User: A tryptophan in a short helical stretch stands out at this site on a bacterial DUF3261 domain-containing protein, the target of an 89-residue minibinder.

Target sequence: MRAGVLCCWACLLLTACSLPREVTAPDMAGKDRDRPGRLLNIRIERWDTLRFSGLLGVRETASGLDYVLLDATGVKLLQAEVAGDGSFTLKQESGPLHKSGLAPFLSEALARIYLQEPVRLPCTGSWFYRLCREDQDGSSVKYGQAGPFTVWRITGKDPEGDAAVIYHQPWLGVKVKLEGLESGK

Starting binder: MIEEEAAKFFGKLAGKYDLKEFEKFLEEMAKSDDEQIREFYKALLKRLKKLKKKDKDSEKEIRELFGLALEALYNDRGALYYFRFINNF

In silico complex, binder last:
């Protein structure tokens, strides 16, 4: 509903008036976006070096996304709820991760993967800060631009589909790869 | 004000990374009236100046600072946790 989109933007602007922000708008009027939880393989790399490999449980909800990060043996490392704007509420965090920056980083990445979509194609926002998606022949690329620079890029649409979902921040050399359990051999 | 400085910075770069223009941008943002913005860009500027005093092996780390600045411009929440993240990962 177009009215719901406008209302959602106005409410967010009133609460976050300092800086402009792109917020996806599919979740209006109590529309429930709950889906069954999924368990995925997750790999995090820096400059092509593997830094973390484990499991990620995700569940889209009416208010955003719930997730749990597990190590390879199934031990819970991090659990949080994340909203469409990337803000998050930490539910649990292992001691070693406390000052690592992982929780806010992963929450932002997951919001970009699951919760943020351009309202207008190919891009929504301003020349300075815009969210874009290009889908061609089964390829899907979503990306965030700051002026002429790509801040982040996501390839793939469904981790359990034909190809992994890859979240990439090119200037930081960061990749987060999500795959379905059967494909993550 | 942030948008005006970002537009000026992006215009000078013409889509290319340039260390001299990047440092000028950090110097300007470090004078921000907003405490969170000011402290973030002061931290980046301090780190950039330290890396410039080292040998050329710092180029990758300096370009990562540029990536942090881009993230901060794109994301209106503070980017200090990205600073922590890249230091730990």
């Amino acid at each position: 509903m177009r009215a719901g989109v406008l209302c959602c933007w106005a409410c967010l602007l009133l609460t976050a008036c300092s800086l402009p922000r792109e917020v996806t708008a599919p979740d209006m009027a109590g529309k429930d976006r709950d889906r069954p939880g999924r368990l995925l393989n997750i790999r995090i790399e820096r400059w092509d070096t593997l830094r973390f490999s484990g499991l990620l449980g995700v569940r889209e909800t009416a208010s955003g996304l719930d997730y749990v990060l597990l190590d390879a043996t199934g031990v819970k490392l991090l659990q949080a709820e994340v909203a469409g704007d990337g803000s998050f509420t930490l539910k649990q965090e292992s001691g070693p991760l406390h000052k690592s920056g992982l929780a806010p980083f992963l929450s932002e990445a997951l919001a970009r993967i699951y919760l943020q979509e351009p309202v207008r194609l190919p891009c929504t926002g301003s020349w300075f800060y815009r969210l874009c998606r290009e889908d061609q022949d089964g390829s899907s690329v979503k990306y965030g631009q700051a002026g002429p620079f790509t801040v982040w890029r996501i390839t793939g649409k469904d981790p359990e589909g034909d190809a992994a979902v890859i979240y990439h921040q090119p200037w930081l050399g960061v990749k987060v790869k999500l795959e379905g359990l059967e494909s993550g051999k | 004000m942030i948008e005006e400085e970002a537009a000026k910075f992006f215009g000078k770069l013409a889509g290319k990374y340039d260390l001299k223009e990047f440092e000028k941008f950090l110097e300007e943002m470090a004078k921000s009236d907003d405490e969170q913005i000011r402290e973030f860009y002061k931290a980046l500027l301090k780190r950039l100046k330290k890396l410039k005093k080292k040998d050329k092996d710092s180029e990758k780390e300096i370009r990562e600072l540029f990536g942090l600045a881009l993230e901060a411009l794109y994301n209106d929440r503070g980017a200090l946790y990205y600073f922590r993240f890249i230091n730990n990962f």

How does the binder sit?

Reply: Its helices 1 and 4 lie against target F149 and that tryptophan, W171, while helix 5 covers target L102 and F105. All structures and outcomes here come from a prediction model, and real binding may differ.

User: Each step builds on the current lead, initially the starting binder. What about E to D at position 71 in helix 4, with F to H at position 85 in helix 5?

Reply: The pair scores far below the lead, with no reliable pose. Binder E71 forms a salt bridge with target R112, and F85 nestles against target L102, F105 and V174. A shorter acid and a more polar ring may both fit poorly.

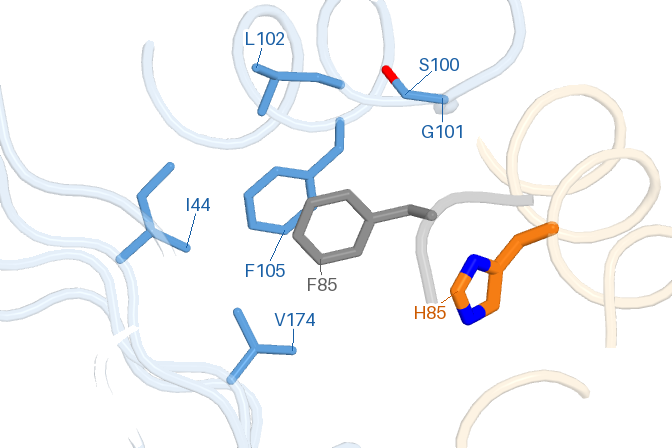
F to H at position 85, overlaid on the earlier pose near target L102 and F105, with the old side chain gray, the new orange and the target blue. These views use one predicted model apiece and draw its polar contacts as dashes; some don't hold up in repeat predictions, and the text doesn't count them.

User: And L to H at position 13 in helix 1, with F to Y at position 85?

Reply: Predicted affinity decreases. H13 still touches target F149, but Y85 loses target V174 and the backbone hydrogen bond to S100. The added hydroxyl may suit this greasy pocket badly, though either swap could be responsible.

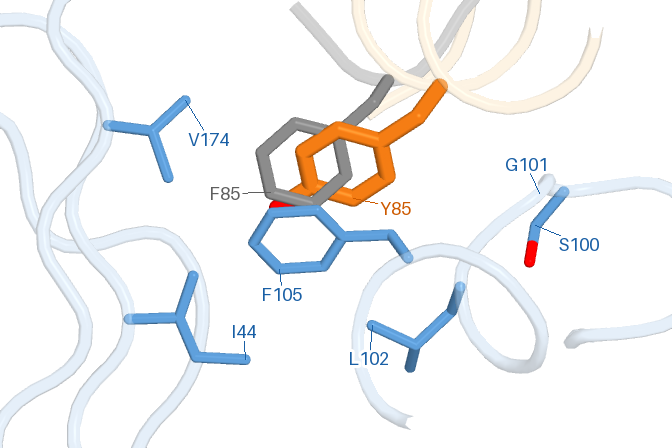
F to Y at position 85, among target L102, F105 and V174.

User: In helix 5, R to K at position 84 and I to R at position 86?

Reply: This is predicted to be damaging. Position 84 stays peripheral. R86 keeps the backbone hydrogen bond to target R46 but loses isoleucine's packing against R46 and L172, perhaps because positive charge is unwelcome beside an arginine.

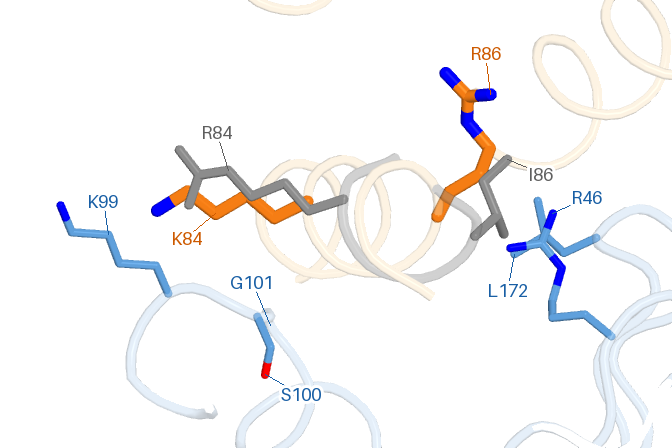
R to K at position 84 and I to R at position 86, near target S100, R46 and L172.

User: In helix 4, E to F at position 64 and L to W at position 70?

Reply: Predicted affinity decreases sharply, and the pose becomes uncertain. Phenylalanine cannot reproduce E64's salt bridge to target R46 or hydrogen bond to W47. Tryptophan may also crowd the space L70 fills against target F149 and W171.

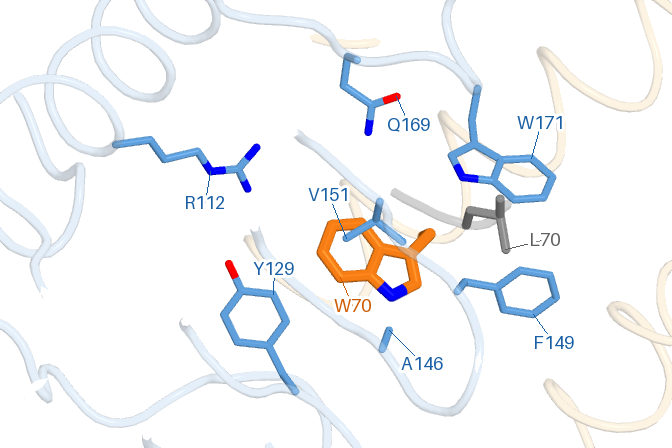
L to W at position 70, near target F149 and W171.

User: L to A at position 13, with R to G at position 63 in helix 4?

Reply: These are predicted to be tolerated, scoring level with the lead, which stays. A13 still reaches target F149, while G63 largely gives up arginine's contact with W171. Neither long side chain appears essential.

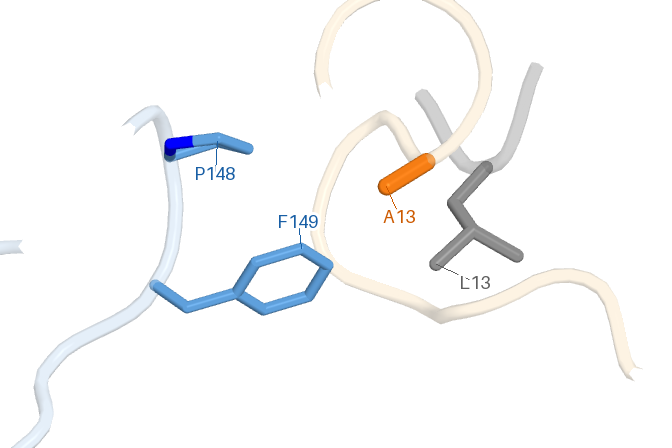
L to A at position 13, beside target P148 and F149.

User: L to E at position 68 in helix 4, and Y to E at position 81 in helix 5?

Reply: The variant scores far below the lead. Binder L68 rests on target L172, and Y81 on P104 and F105. The glutamates only graze these surfaces and the binder shifts, suggesting that charge is a poor substitute for nonpolar packing here.

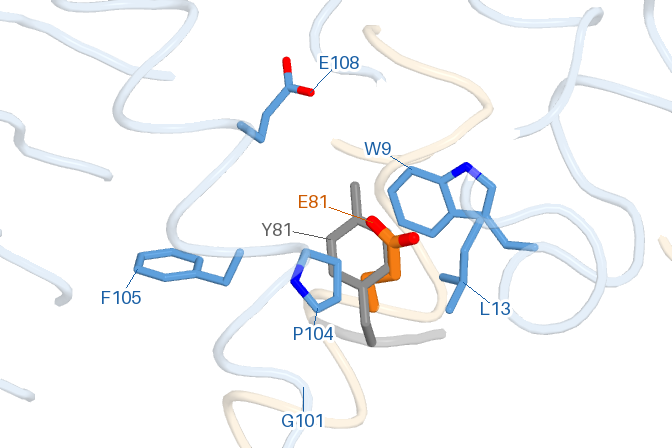
Y to E at position 81, near target P104, F105 and E108.

User: A to W at position 7 in helix 1, and Y to D at position 74 in helix 4?

Reply: Predicted affinity decreases. In a shifted pose, W7 trades target F128 for W127 and A146 through P148, the latter stretch lost by binder F10. D74 pairs with target R112 but approaches the like-charged E108 and forfeits tyrosine's broad packing on G144, Q145, V151 and W152.

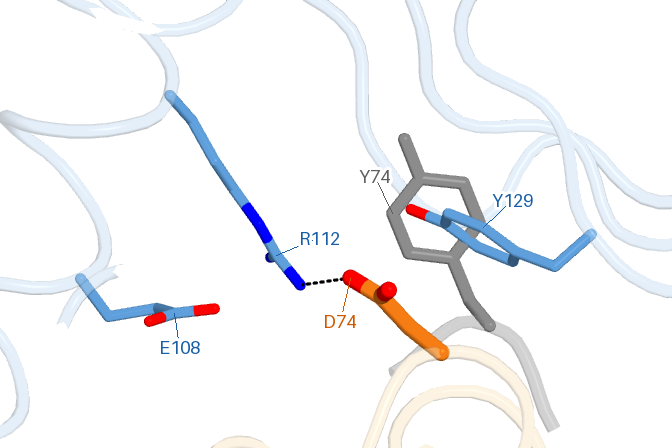
Y to D at position 74, with the old binder overlaid on the new pose near target E108, R112 and Y129.

User: In helix 5, R to N at position 84 and N to F at position 88?

Reply: The pair is predicted to be advantageous and becomes the current lead. N84, like the arginine, only brushes target K99 through G101. F88 keeps target S100 and adds L97, so extra hydrophobic contact is a plausible cause, although neither swap is tested alone.

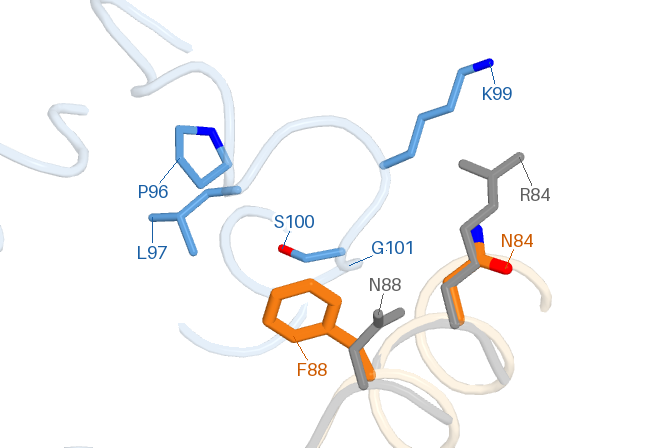
R to N at position 84 and N to F at position 88, near target L97, K99 and S100.

User: F to L at position 66 in helix 4, and F to L at position 85?

Reply: Together they score far below the new lead. L66 retains target W171 but loses F149, L85 loses G101, L102 and V174, and the pose moves. Leucine seems too small to span what the rings cover.

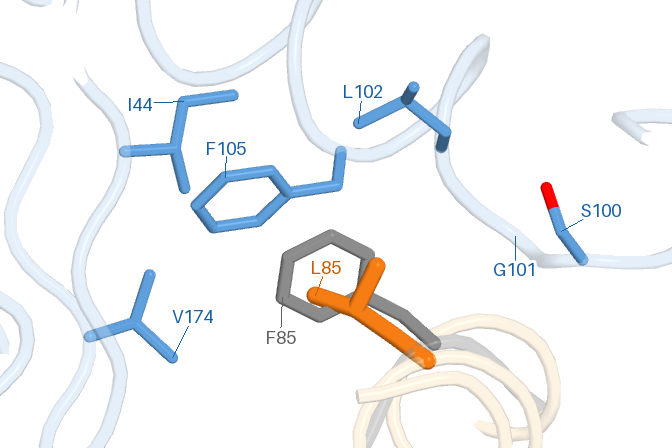
F to L at position 85, near target L102, F105 and V174.

User: Y to N at position 81, and F to D at position 89, the binder's tail?

Reply: The predicted effect is damaging. N81 keeps target P104 and hydrogen-bonds to E108, but D89 loses phenylalanine's packing on L102 and its backbone bond to R51. The binder moves, and its R77 loses a salt bridge to target E108.

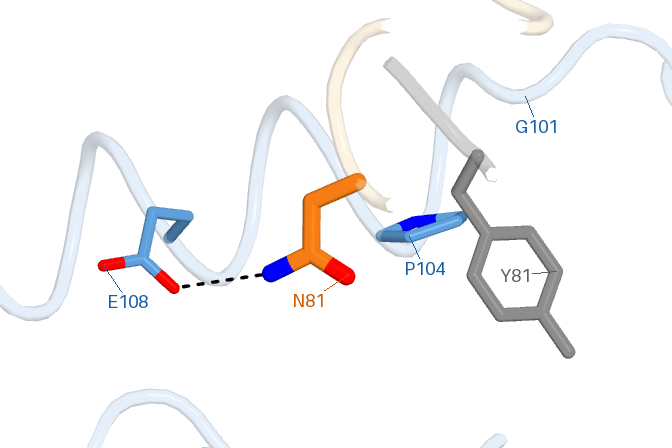
Y to N at position 81, near target P104 and E108.

User: A to I at position 7, and E to I at position 64?

Reply: This scores below the lead. I7 leaves target F128 and merely skims W127. I64 rests against target W47 but cannot hydrogen-bond to it or pair with R46, which probably contributes.

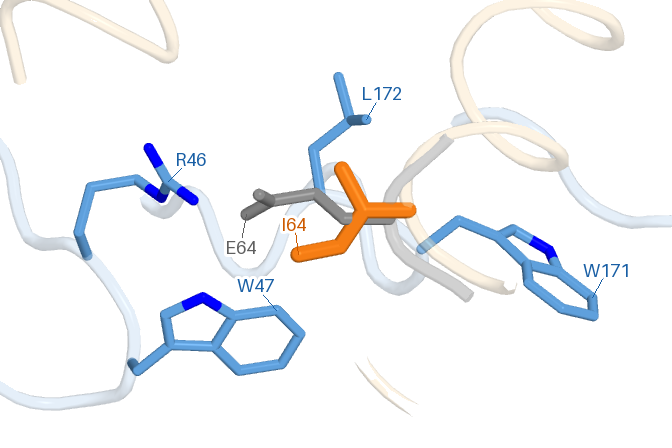
E to I at position 64, beside target R46 and W47.

User: K to H at position 60 in helix 4, and N to Q at position 75 in the following loop?

Reply: Predicted affinity is essentially unchanged, so the lead stays. H60 adds a hydrogen bond to its packing on target W47, while the longer Q75 loses asparagine's bond to E108. These may offset each other.

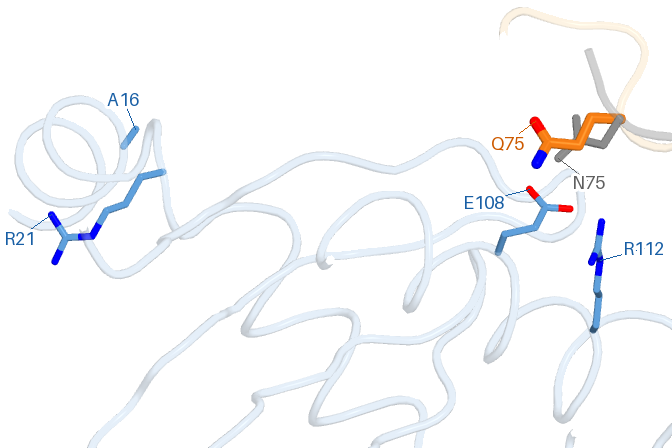
N to Q at position 75, near target E108 and R112.

User: L to F at position 73 in helix 4, with F to H at position 85?

Reply: This is predicted to be severely damaging, and no dependable pose emerges. Binder L73 has no consistent contact to lose. Histidine again replaces F85 in its nonpolar pocket, making it the likelier culprit, though that is unproven.

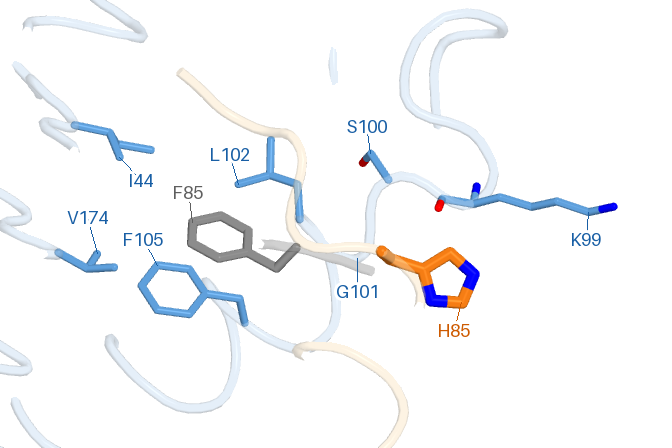
F to H at position 85, overlaid on the earlier pose near target L102, F105 and V174.

User: In the loops flanking helix 1, E to D at position 3 and K to L at position 16?

Reply: Predicted affinity decreases steeply. Position 3 has no stable contact either way, L16 loses lysine's faint touch on target F149, and binder E71 slips off target V151. Such small changes do not explain the drop.

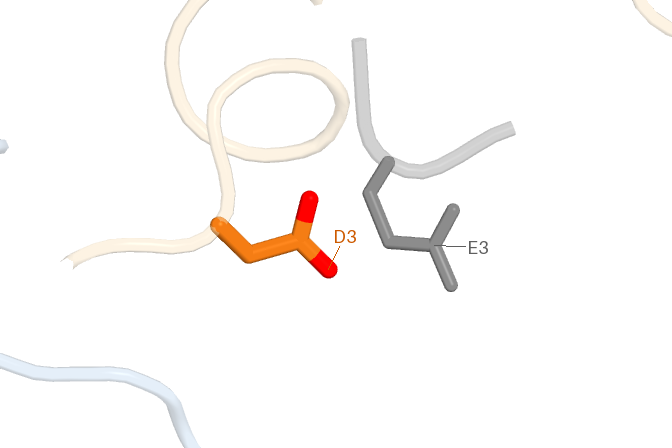
E to D at position 3, with the old binder overlaid on the new pose and no target residue close enough to draw.

User: Y to V at position 17, in the loop after helix 1, and F to W at position 66?

Reply: The result scores well below the lead, by a large margin. Both positions keep target W171, and W66 keeps F149. Yet the pose shifts and binder Y74 loses target R112 and G144, so the altered bulk may misalign helix 4.

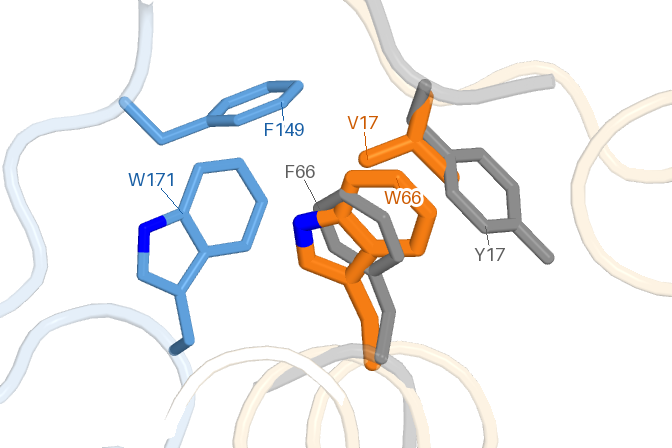
Y to V at position 17 and F to W at position 66, against target F149 and W171.

User: In helix 4, G to M at position 67 and E to L at position 71?

Reply: These are predicted to be highly damaging. Glycine scarcely meets the target, whereas M67 presses on V151 and W171, possibly wedging the helix away. L71 loses glutamate's salt bridge to target R112 and hydrogen bond to Q169. In the altered pose, binder L70 leaves W171.

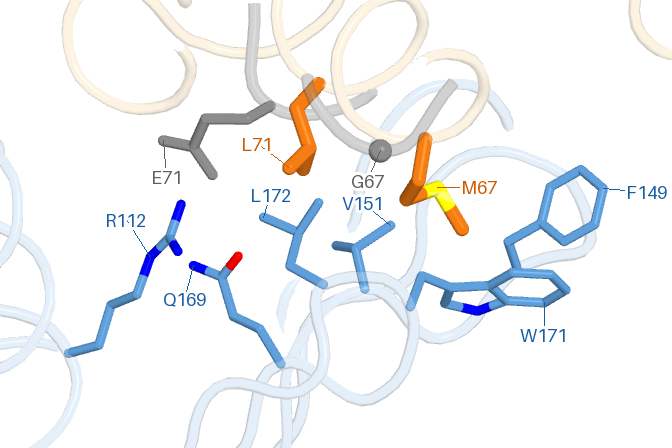
G to M at position 67 and E to L at position 71, near target R112, Q169 and W171.

User: G to F at position 11 in helix 1, and K to R at position 60?

Reply: Predicted affinity increases, and this becomes the lead. F11 lays a ring against target W127, where glycine makes no lasting contact, and R60 rests on W47 as lysine does. The new aromatic contact may explain the gain, but the swaps come together.

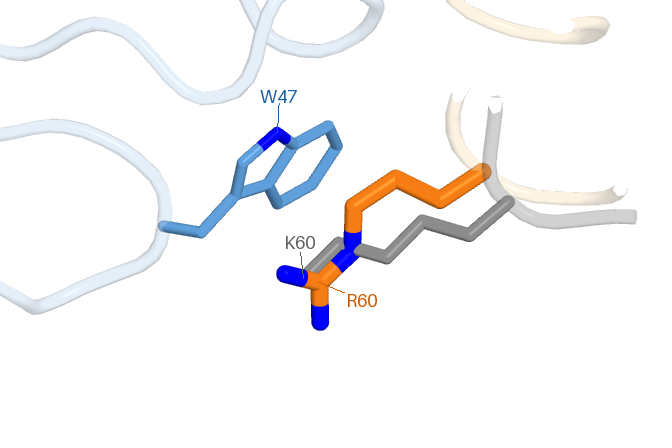
K to R at position 60, beside target W47.

User: Which design is best overall?

Reply: That last one, which carries F11, R60, N84 and F88. It scores far above the start, with a confidently predicted interface.

Final binder: MIEEEAAKFFFKLAGKYDLKEFEKFLEEMAKSDDEQIREFYKALLKRLKKLKKKDKDSEREIRELFGLALEALYNDRGALYYFNFINFF

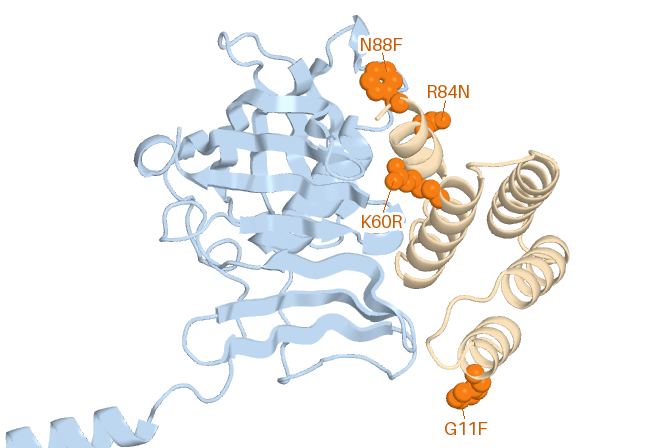
The final complex, with the target pale blue, the binder pale orange and side chains differing from the start as orange spheres.

User: What does this target want from a binder?

Reply: With the caveat that every swap comes paired, the predictions favor broad nonpolar packing secured by charge pairs. That means phenylalanine at binder position 85 against target L102, F105 and V174, binder F66 and L70 over target F149 and W171, and binder F10 and Y74 around the target's G144 to W152 hairpin. Binder E64 and E71 suit target R46 and R112. At the edges, the predictions favor rings at binder positions 11, 88 and 89, while 13, 60, 63 and 75 allow some variation. They disfavor replacing F85, removing or shortening those glutamates, adding bulk at 66, 67 or 70, and putting charge at 68, 74, 81, 86 or 89.